# Tuning a minibinder for Streptomyces SUFU

Our target is the Suppressor of fused protein, SUFU, from Streptomyces.

Target sequence: MFQSQRRRQAIAGVETHVRGFFAGHAVTVDDFDLGFGRRAAVPGLRILTVSPGPRADSWAYVTAGCWSTAESNGHGLEFVLTAPARDDRFADLLAMTAYYHASHRLDLGHSLPIGEPWLAGSPCDHLLVSLPYLHGPGLEQCPLPDGHARILWVLPVTAAEMAYRREHGHEALEQLFDEQAFVPTDPLRPSVA

Starting minibinder: SDDDDDDEEIKEVLKEIQRFLYRIKNYGDYGDEYREKFGNFADDDEIKDLVDELLDIIDKLFRDLENDEADDDDFDKFWILFFKLWRRLRR

Modelled complex:
């Protein structure tokens, strides 16, 4: 199977999986374009935008194209970001994550700095790759024709939370999230650490 | 992961971004389609400064990769500034 056909089939497979999991939601597909030309680093990348519906009152943004860019032996990632509203800035965060992933392989528990709040007034200036607890393994586990993608959650977090994770481990940070009734879709949520 | 594969993937991403930065820097060569998409960002001093700094960092990163001296702090600085530029272009 040619690489471009394999890529197109994987991207379509992710879209089919997301539409199936979010049955009853409106799903739009946004081509990413900042004028990068051919986008050779993330070929064919699309951002799926999922409006609220039966599964969730929040918006979801999902990549389709990270698995085909960076998979190894049929195993790779896609990313989901959950948001309280529709905003192109959320699609941009996922496109940024995709470019970062193409350069520096991300995995569960990894993070990337933004260098500024993800939204004005937010204390969150990092993105953390987490299990998609809001949607569960039904979204996470994405079988594809030539392999398997895991759709992992891109969670805005604070520098203090990243420092806590570095000192105590990822599981300890997840316990703080559980204990403090944090609202992950609140863009202005306070730090738990 | 294998050093050669990781380095080549990183270099390909950096090369794509470098080409984009030069298109911003040399906007007179791109005509009306570029201006329609980005407006007059080429005259924005903050964007000009970000582009120049990013190009300098990319040159350093290429040298560091060739010498096995790549530093995570330099990559973090690159991604922070590139994300800042990206967010300014998409306002």

All the structures and binding effects we discuss are model predictions, and experiments might tell a different story.

## Design 1

We begin by changing binder Trp86 to Tyr, in helix 4, and the design underperforms in silico. Tryptophan spreads across the target's Phe32, Leu34, Phe36, Asp92, Ala95, Met96 and Tyr99. Tyrosine reaches only Leu34, Asp92 and Met96, so one ring probably fills this largely hydrophobic pocket less well than two. The starting sequence stays our template.

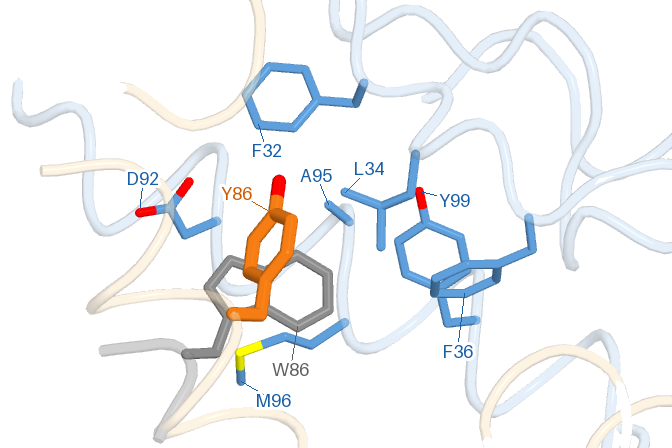
Trp86 to Tyr near target Phe32, Leu34 and Met96, with the old side chain gray, the new one orange and target residues blue. Only one of the repeated predictions is pictured each time, with dashes for its possible hydrogen bonds; the text goes by what most predictions agree on, which may be fewer bonds.

## Design 2

Next come Glu16 to Val, in helix 1, and Phe83 to Ile, in helix 4. By the model, this design is far less likely to bind. Valine cannot make the glutamate's hydrogen bonds to target Tyr99 and the backbone of Ala40 and Ala41. Isoleucine keeps target Met96 but loses Tyr100 and Leu112. Either loss could matter.

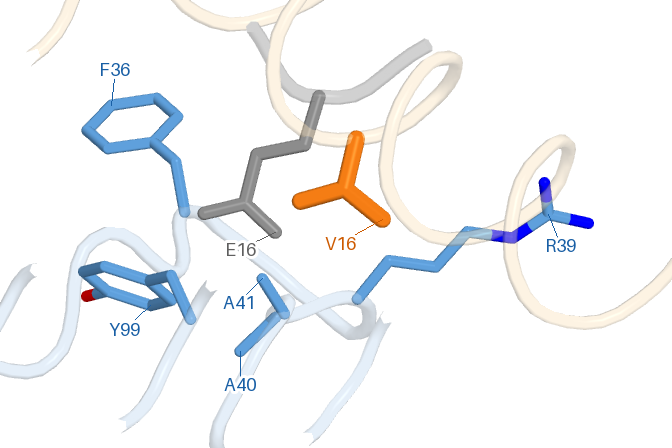
Glu16 to Val beside target Arg39, Ala40, Ala41 and Tyr99.

## Design 3

Now we pair Trp86 to Tyr with Arg87 to Gln, and the result is about level with the template in silico. Tyrosine again covers less of the pocket. Glutamine gives up the arginine's salt bridge to target Glu116 and hydrogen-bonds to target Arg89. Comparison with design 1 suggests that it offsets the tyrosine's cost, but we carry neither forward.

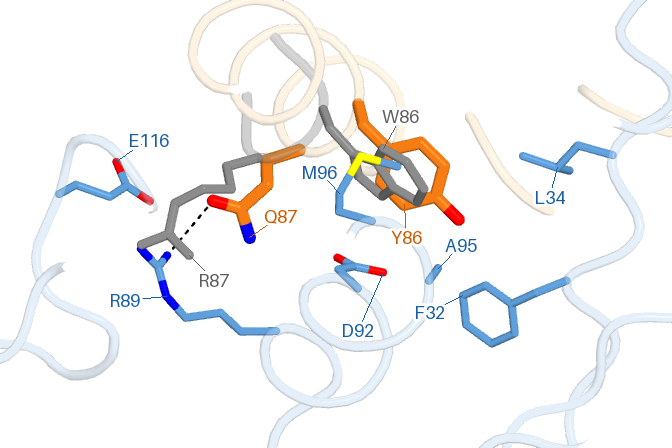
Trp86 to Tyr and Arg87 to Gln near target Arg89, Asp92, Met96 and Glu116.

## Design 4

What about Phe83 to Tyr on its own? The model finds it more likely to bind. Phenylalanine lay against target Met96, Tyr100 and Leu112. The pose now shifts, and tyrosine meets Asp92, Leu93, Met96, Ile114 and Glu116, while binder Trp86 gains a hydrogen bond to target Asp92. A ring with a polar tip plausibly suits this mix of greasy and acidic neighbors. This becomes our template.

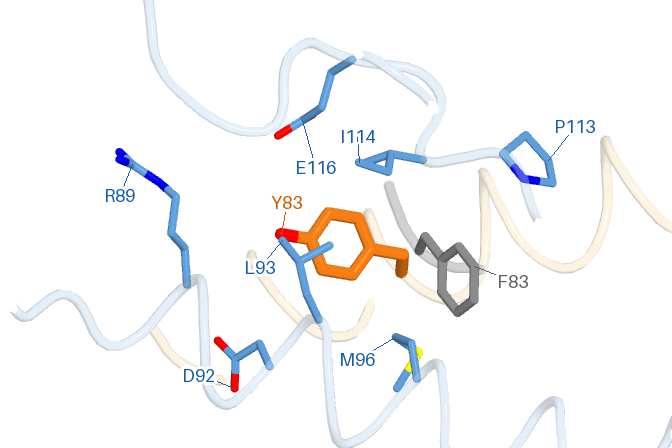
Phe83 to Tyr among target Asp92, Leu93, Met96, Ile114 and Glu116.

## Design 5

One helical turn away, we change Ile80 to Trp, and the design underperforms badly in silico. Isoleucine rests against the target's Pro113 and Gly115. With tryptophan, the model cannot place the binder reliably, perhaps because so large a ring has no room that close to the target's backbone.

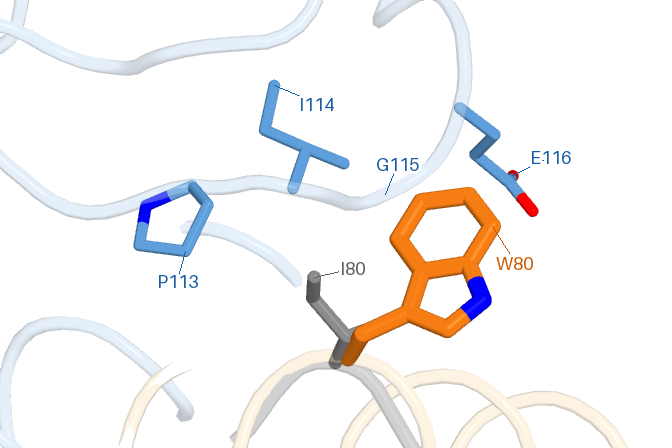
Ile80 to Trp, overlaid on the template's pose, beside target Pro113, Ile114, Gly115 and Glu116.

## Design 6

We move to helix 2 for Tyr34 to Leu and Phe38 to Val. Binding becomes less likely, by the model. Both rings touched target Leu34, and the tyrosine also reached Phe36 and hydrogen-bonded to the Gly35 backbone. Neither replacement keeps a lasting contact, so they seem too short to reach that target loop.

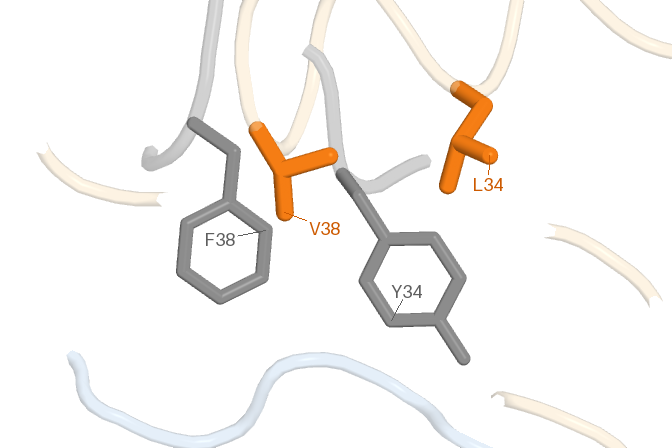
Tyr34 to Leu and Phe38 to Val, with the old binder overlaid on the new pose and no target residue near enough to draw.

## Design 7

Here we combine Phe20 to Glu, in helix 1, with Asp76 to Gly, in helix 4. The pair falls far below the template in silico. Phe20 leaned on target Phe36 and Asp76 on target Pro113, and now no dependable pose emerges. Glycine removes a side chain and can loosen a helix, but this design alone cannot assign the blame.

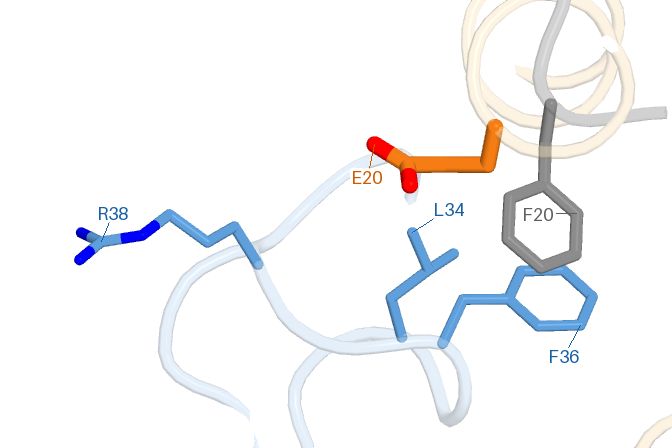
Phe20 to Glu near target Leu34, Phe36 and Arg38.

## Design 8

Take Lys15 to Arg together with Trp86 to Ala. The model considers this design much less likely to bind, and its placement is uncertain. Lys15, in helix 1, had no persistent contact, and arginine keeps its charge. Suspicion therefore falls on alanine, whose methyl group would leave the tryptophan's pocket nearly empty and cannot hydrogen-bond to target Asp92.

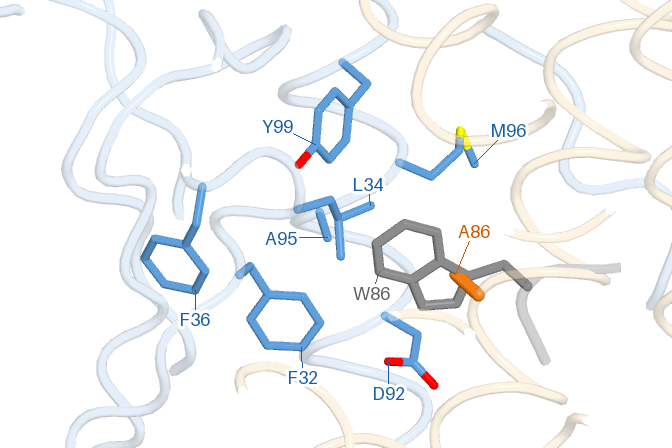
Trp86 to Ala amid target Phe32, Leu34, Phe36, Asp92, Met96 and Tyr99.

## Design 9

With Glu9 to Lys and Phe82 to Glu, we get a design that underperforms in silico. In helix 1, a salt bridge to target Arg105 becomes a meeting of two positive charges. In helix 4, packing against target Phe36 and Met96 is traded for a salt bridge to target Arg38. That new ion pair apparently does not make up for the rest.

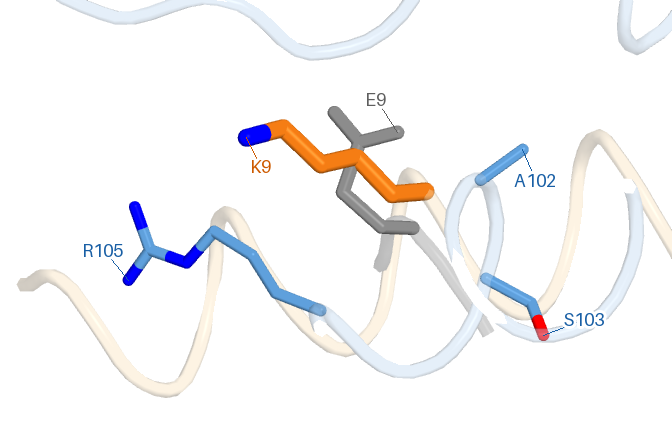
Glu9 to Lys near target Ala102, Ser103 and Arg105.

## Design 10

Toward the end of helix 4, we change Trp86 to Asn and Arg90 to Trp. By the model, binding is far less likely, and no pose can be trusted. Asparagine is small and polar for the pocket Trp86 filled, and tryptophan cannot keep Arg90's salt bridge to target Asp92. An indole one turn along does not appear to substitute.

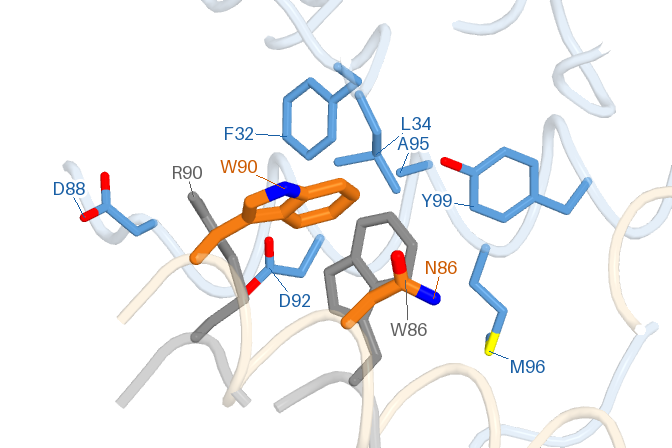
Trp86 to Asn and Arg90 to Trp near target Phe32, Leu34, Asp92 and Met96.

## Design 11

Changing Phe75 to Tyr, in helix 4, leaves performance essentially unchanged in silico. Either ring sits against target His104, and the added hydroxyl finds no hydrogen-bond partner on the target. We keep the phenylalanine.

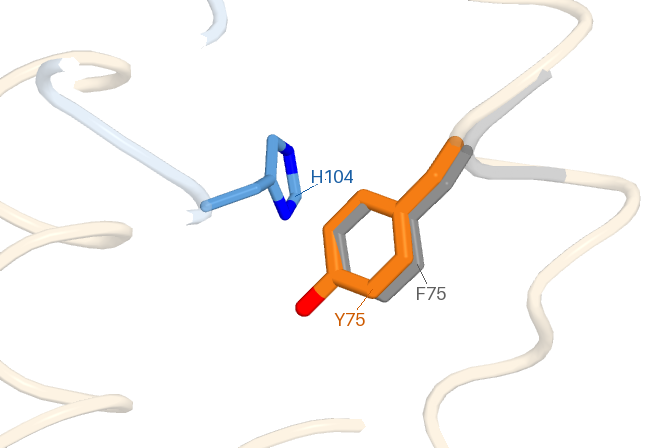
Phe75 to Tyr beside target His104.

## Design 12

Now consider Glu16 to Ile with Tyr83 to Glu. This design is much less likely to bind, by the model, which finds no convincing pose. Isoleucine cannot supply Glu16's side-chain hydrogen bonding, here to the backbone of target Arg38. Position 83 loses its ring and would put a negative charge near target Asp92 and Glu116. Both may contribute.

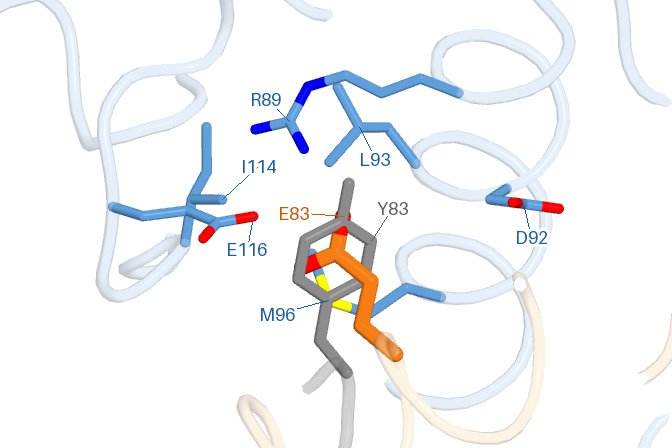
Tyr83 to Glu near target Asp92, Leu93, Met96, Ile114 and Glu116.

## Design 13

Ile80 to Gln and Tyr83 to Asp together underperform by a wide margin in silico. With no reliable pose, we have to reason from the template. Two packing side chains, facing target Pro113, Leu93, Met96 and Ile114, turn polar, and the aspartate probably suits the acidic neighborhood poorly.

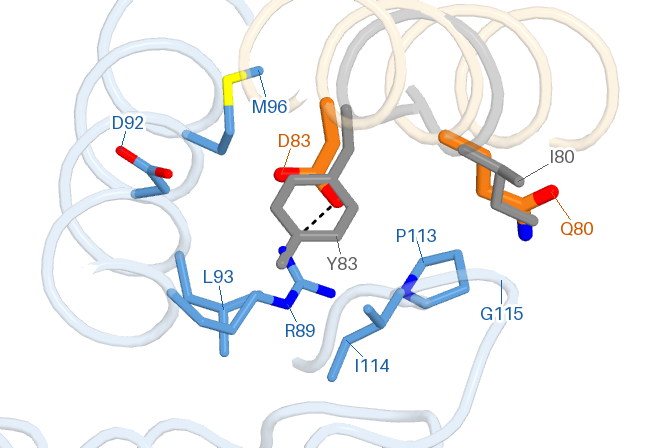
Tyr83 to Asp and Ile80 to Gln near target Asp92, Leu93, Met96 and Pro113.

## Design 14

Back in helix 1, we try Glu9 to Ala with Phe20 to Glu, and the design outperforms the template in silico. Alanine gives up the salt bridge to target Arg105 and only grazes that residue. Glutamate lies against target Gly35 and Phe36, while binder Phe82 picks up target Tyr99. These contacts don't readily explain the gain. We do see that Glu20 can be tolerated, which points toward Gly76 as the trouble in design 7. Both mutations join the template.

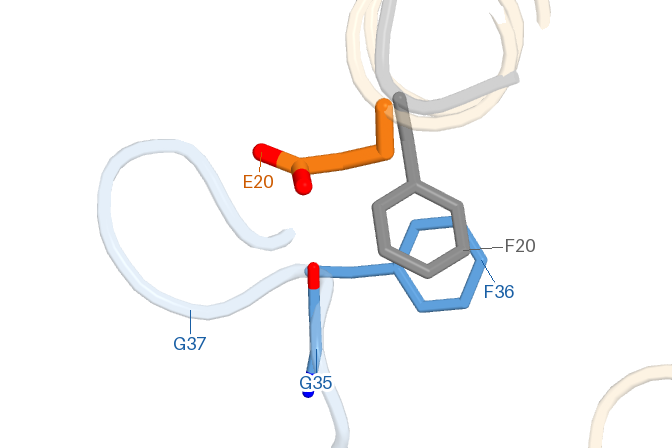
Phe20 to Glu beside target Gly35, Phe36 and Gly37.

## Design 15

We next change Phe75 to Asn and Phe82 to Trp, and the model judges binding less likely. Asparagine stays against target His104 and adds hydrogen bonds to it and Tyr100. Tryptophan keeps target Tyr99 but exchanges Phe36 for Met96. Binder Trp79 also loses target Ser103, so disturbed packing may outweigh the new hydrogen bonds.

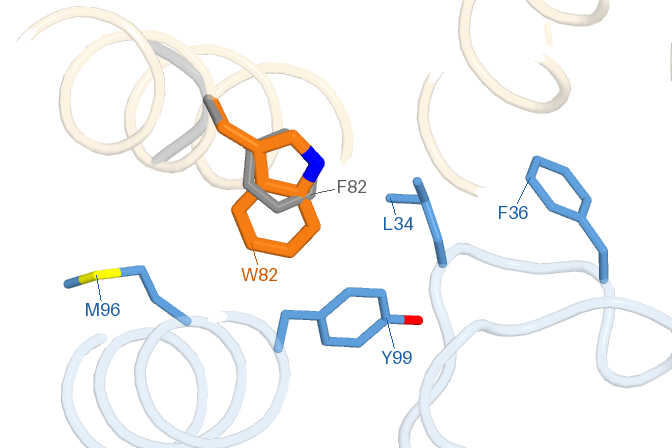
Phe82 to Trp near target Leu34, Phe36, Met96 and Tyr99.

## Design 16

Here the mutations are Arg19 to Glu, in helix 1, and Arg91 to Gln, at the binder's tail. The design is more likely to bind, by the model, although neither new residue holds a contact with the target. Arg19 sat close to target Arg39. With that like charge gone, binder Glu12 forms a salt bridge to Arg39. Relieved repulsion is a reasonable reading, though Gln91 may contribute. We carry both forward.

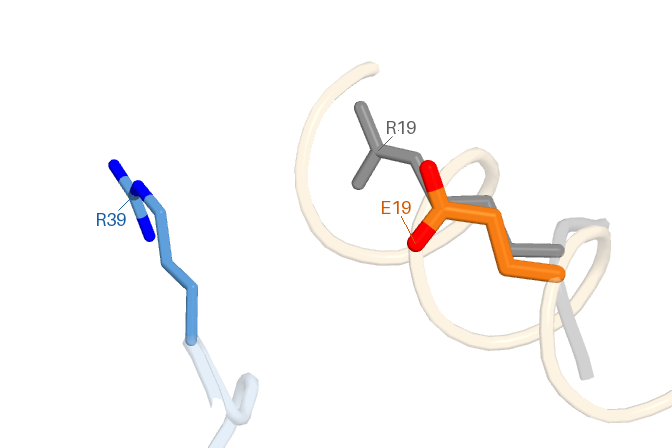
Arg19 to Glu near target Arg39.

## Design 17

Trp79 to Phe with Ile80 to Pro underperforms in silico. Tryptophan touched target Tyr99, Tyr100, Ser103 and His104, hydrogen-bonding to the histidine. Phenylalanine lacks that donor and settles toward target Met96, Leu112 and Ile114. Proline keeps target Pro113, loses Gly115, and may strain helix 4.

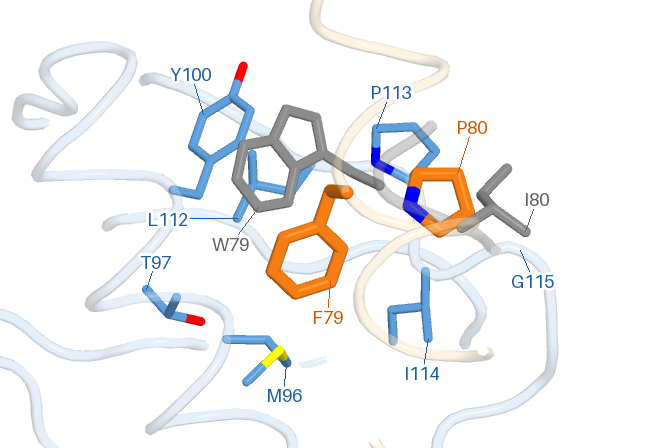
Trp79 to Phe and Ile80 to Pro near target Met96, Tyr100, Leu112 and Pro113.

## Design 18

We pair Arg23 to Tyr, in helix 1, with Trp79 to Phe, and the model makes this design less likely to bind. Tyrosine removes a like charge beside target Arg38 and rests on target Phe36 and Gly37. Phenylalanine again leaves target His104 for Met96 and Leu112. The shared loss suggests that the indole matters, although we never change it alone.

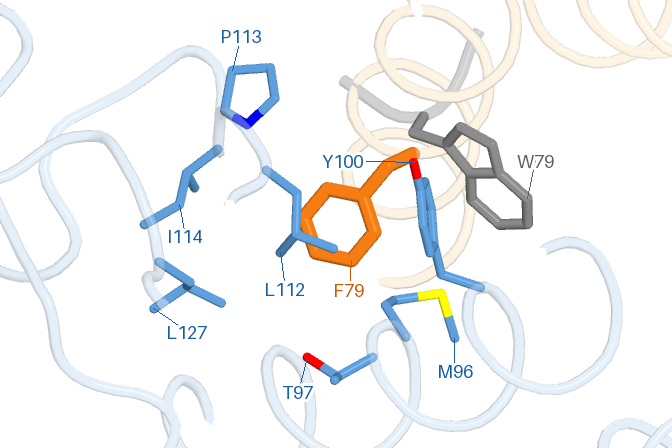
Trp79 to Phe near target Met96, Tyr100, Leu112 and Pro113.

## What this target wants

The best overall is design 16, which far outperforms the start in silico and has a confidently predicted interface. It carries Glu9 to Ala, Arg19 to Glu, Phe20 to Glu, Phe83 to Tyr and Arg91 to Gln.

Final sequence: SDDDDDDEAIKEVLKEIQEELYRIKNYGDYGDEYREKFGNFADDDEIKDLVDELLDIIDKLFRDLENDEADDDDFDKFWILFYKLWRRLRQ

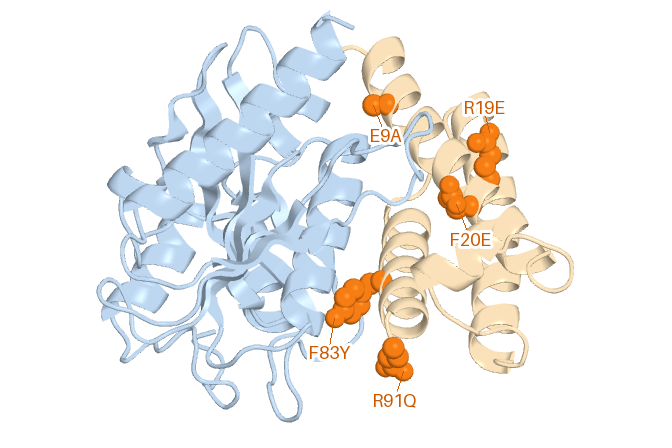
The final complex, with the target pale blue, the binder pale orange and the changed side chains as orange spheres.

The predictions favor an aromatic face on binder helix 4. That means Trp86 in the pocket by target Phe32, Ala95 and Tyr99, Tyr83 between target Met96 and Glu116, and Trp79 hydrogen-bonding to target His104. Around these, they favor compact, hydrophobic Ile80, Phe82, and either Phe or Tyr at 75, with Arg90 pairing with target Asp92.

Elsewhere on the binder, they favor keeping the helix 2 aromatics and Glu16's hydrogen bonding to the target backbone, with acidic residues near target Arg39. They disfavor small residues at 86, acids at 83, a bulky ring at 80, glycine or proline in helix 4, and positive charge facing target Arg39 or Arg105. Most of these preferences are inferred from paired mutations, so the firmest are those tested singly: Tyr over Phe at 83, Trp over Tyr at 86, and Ile over Trp at 80.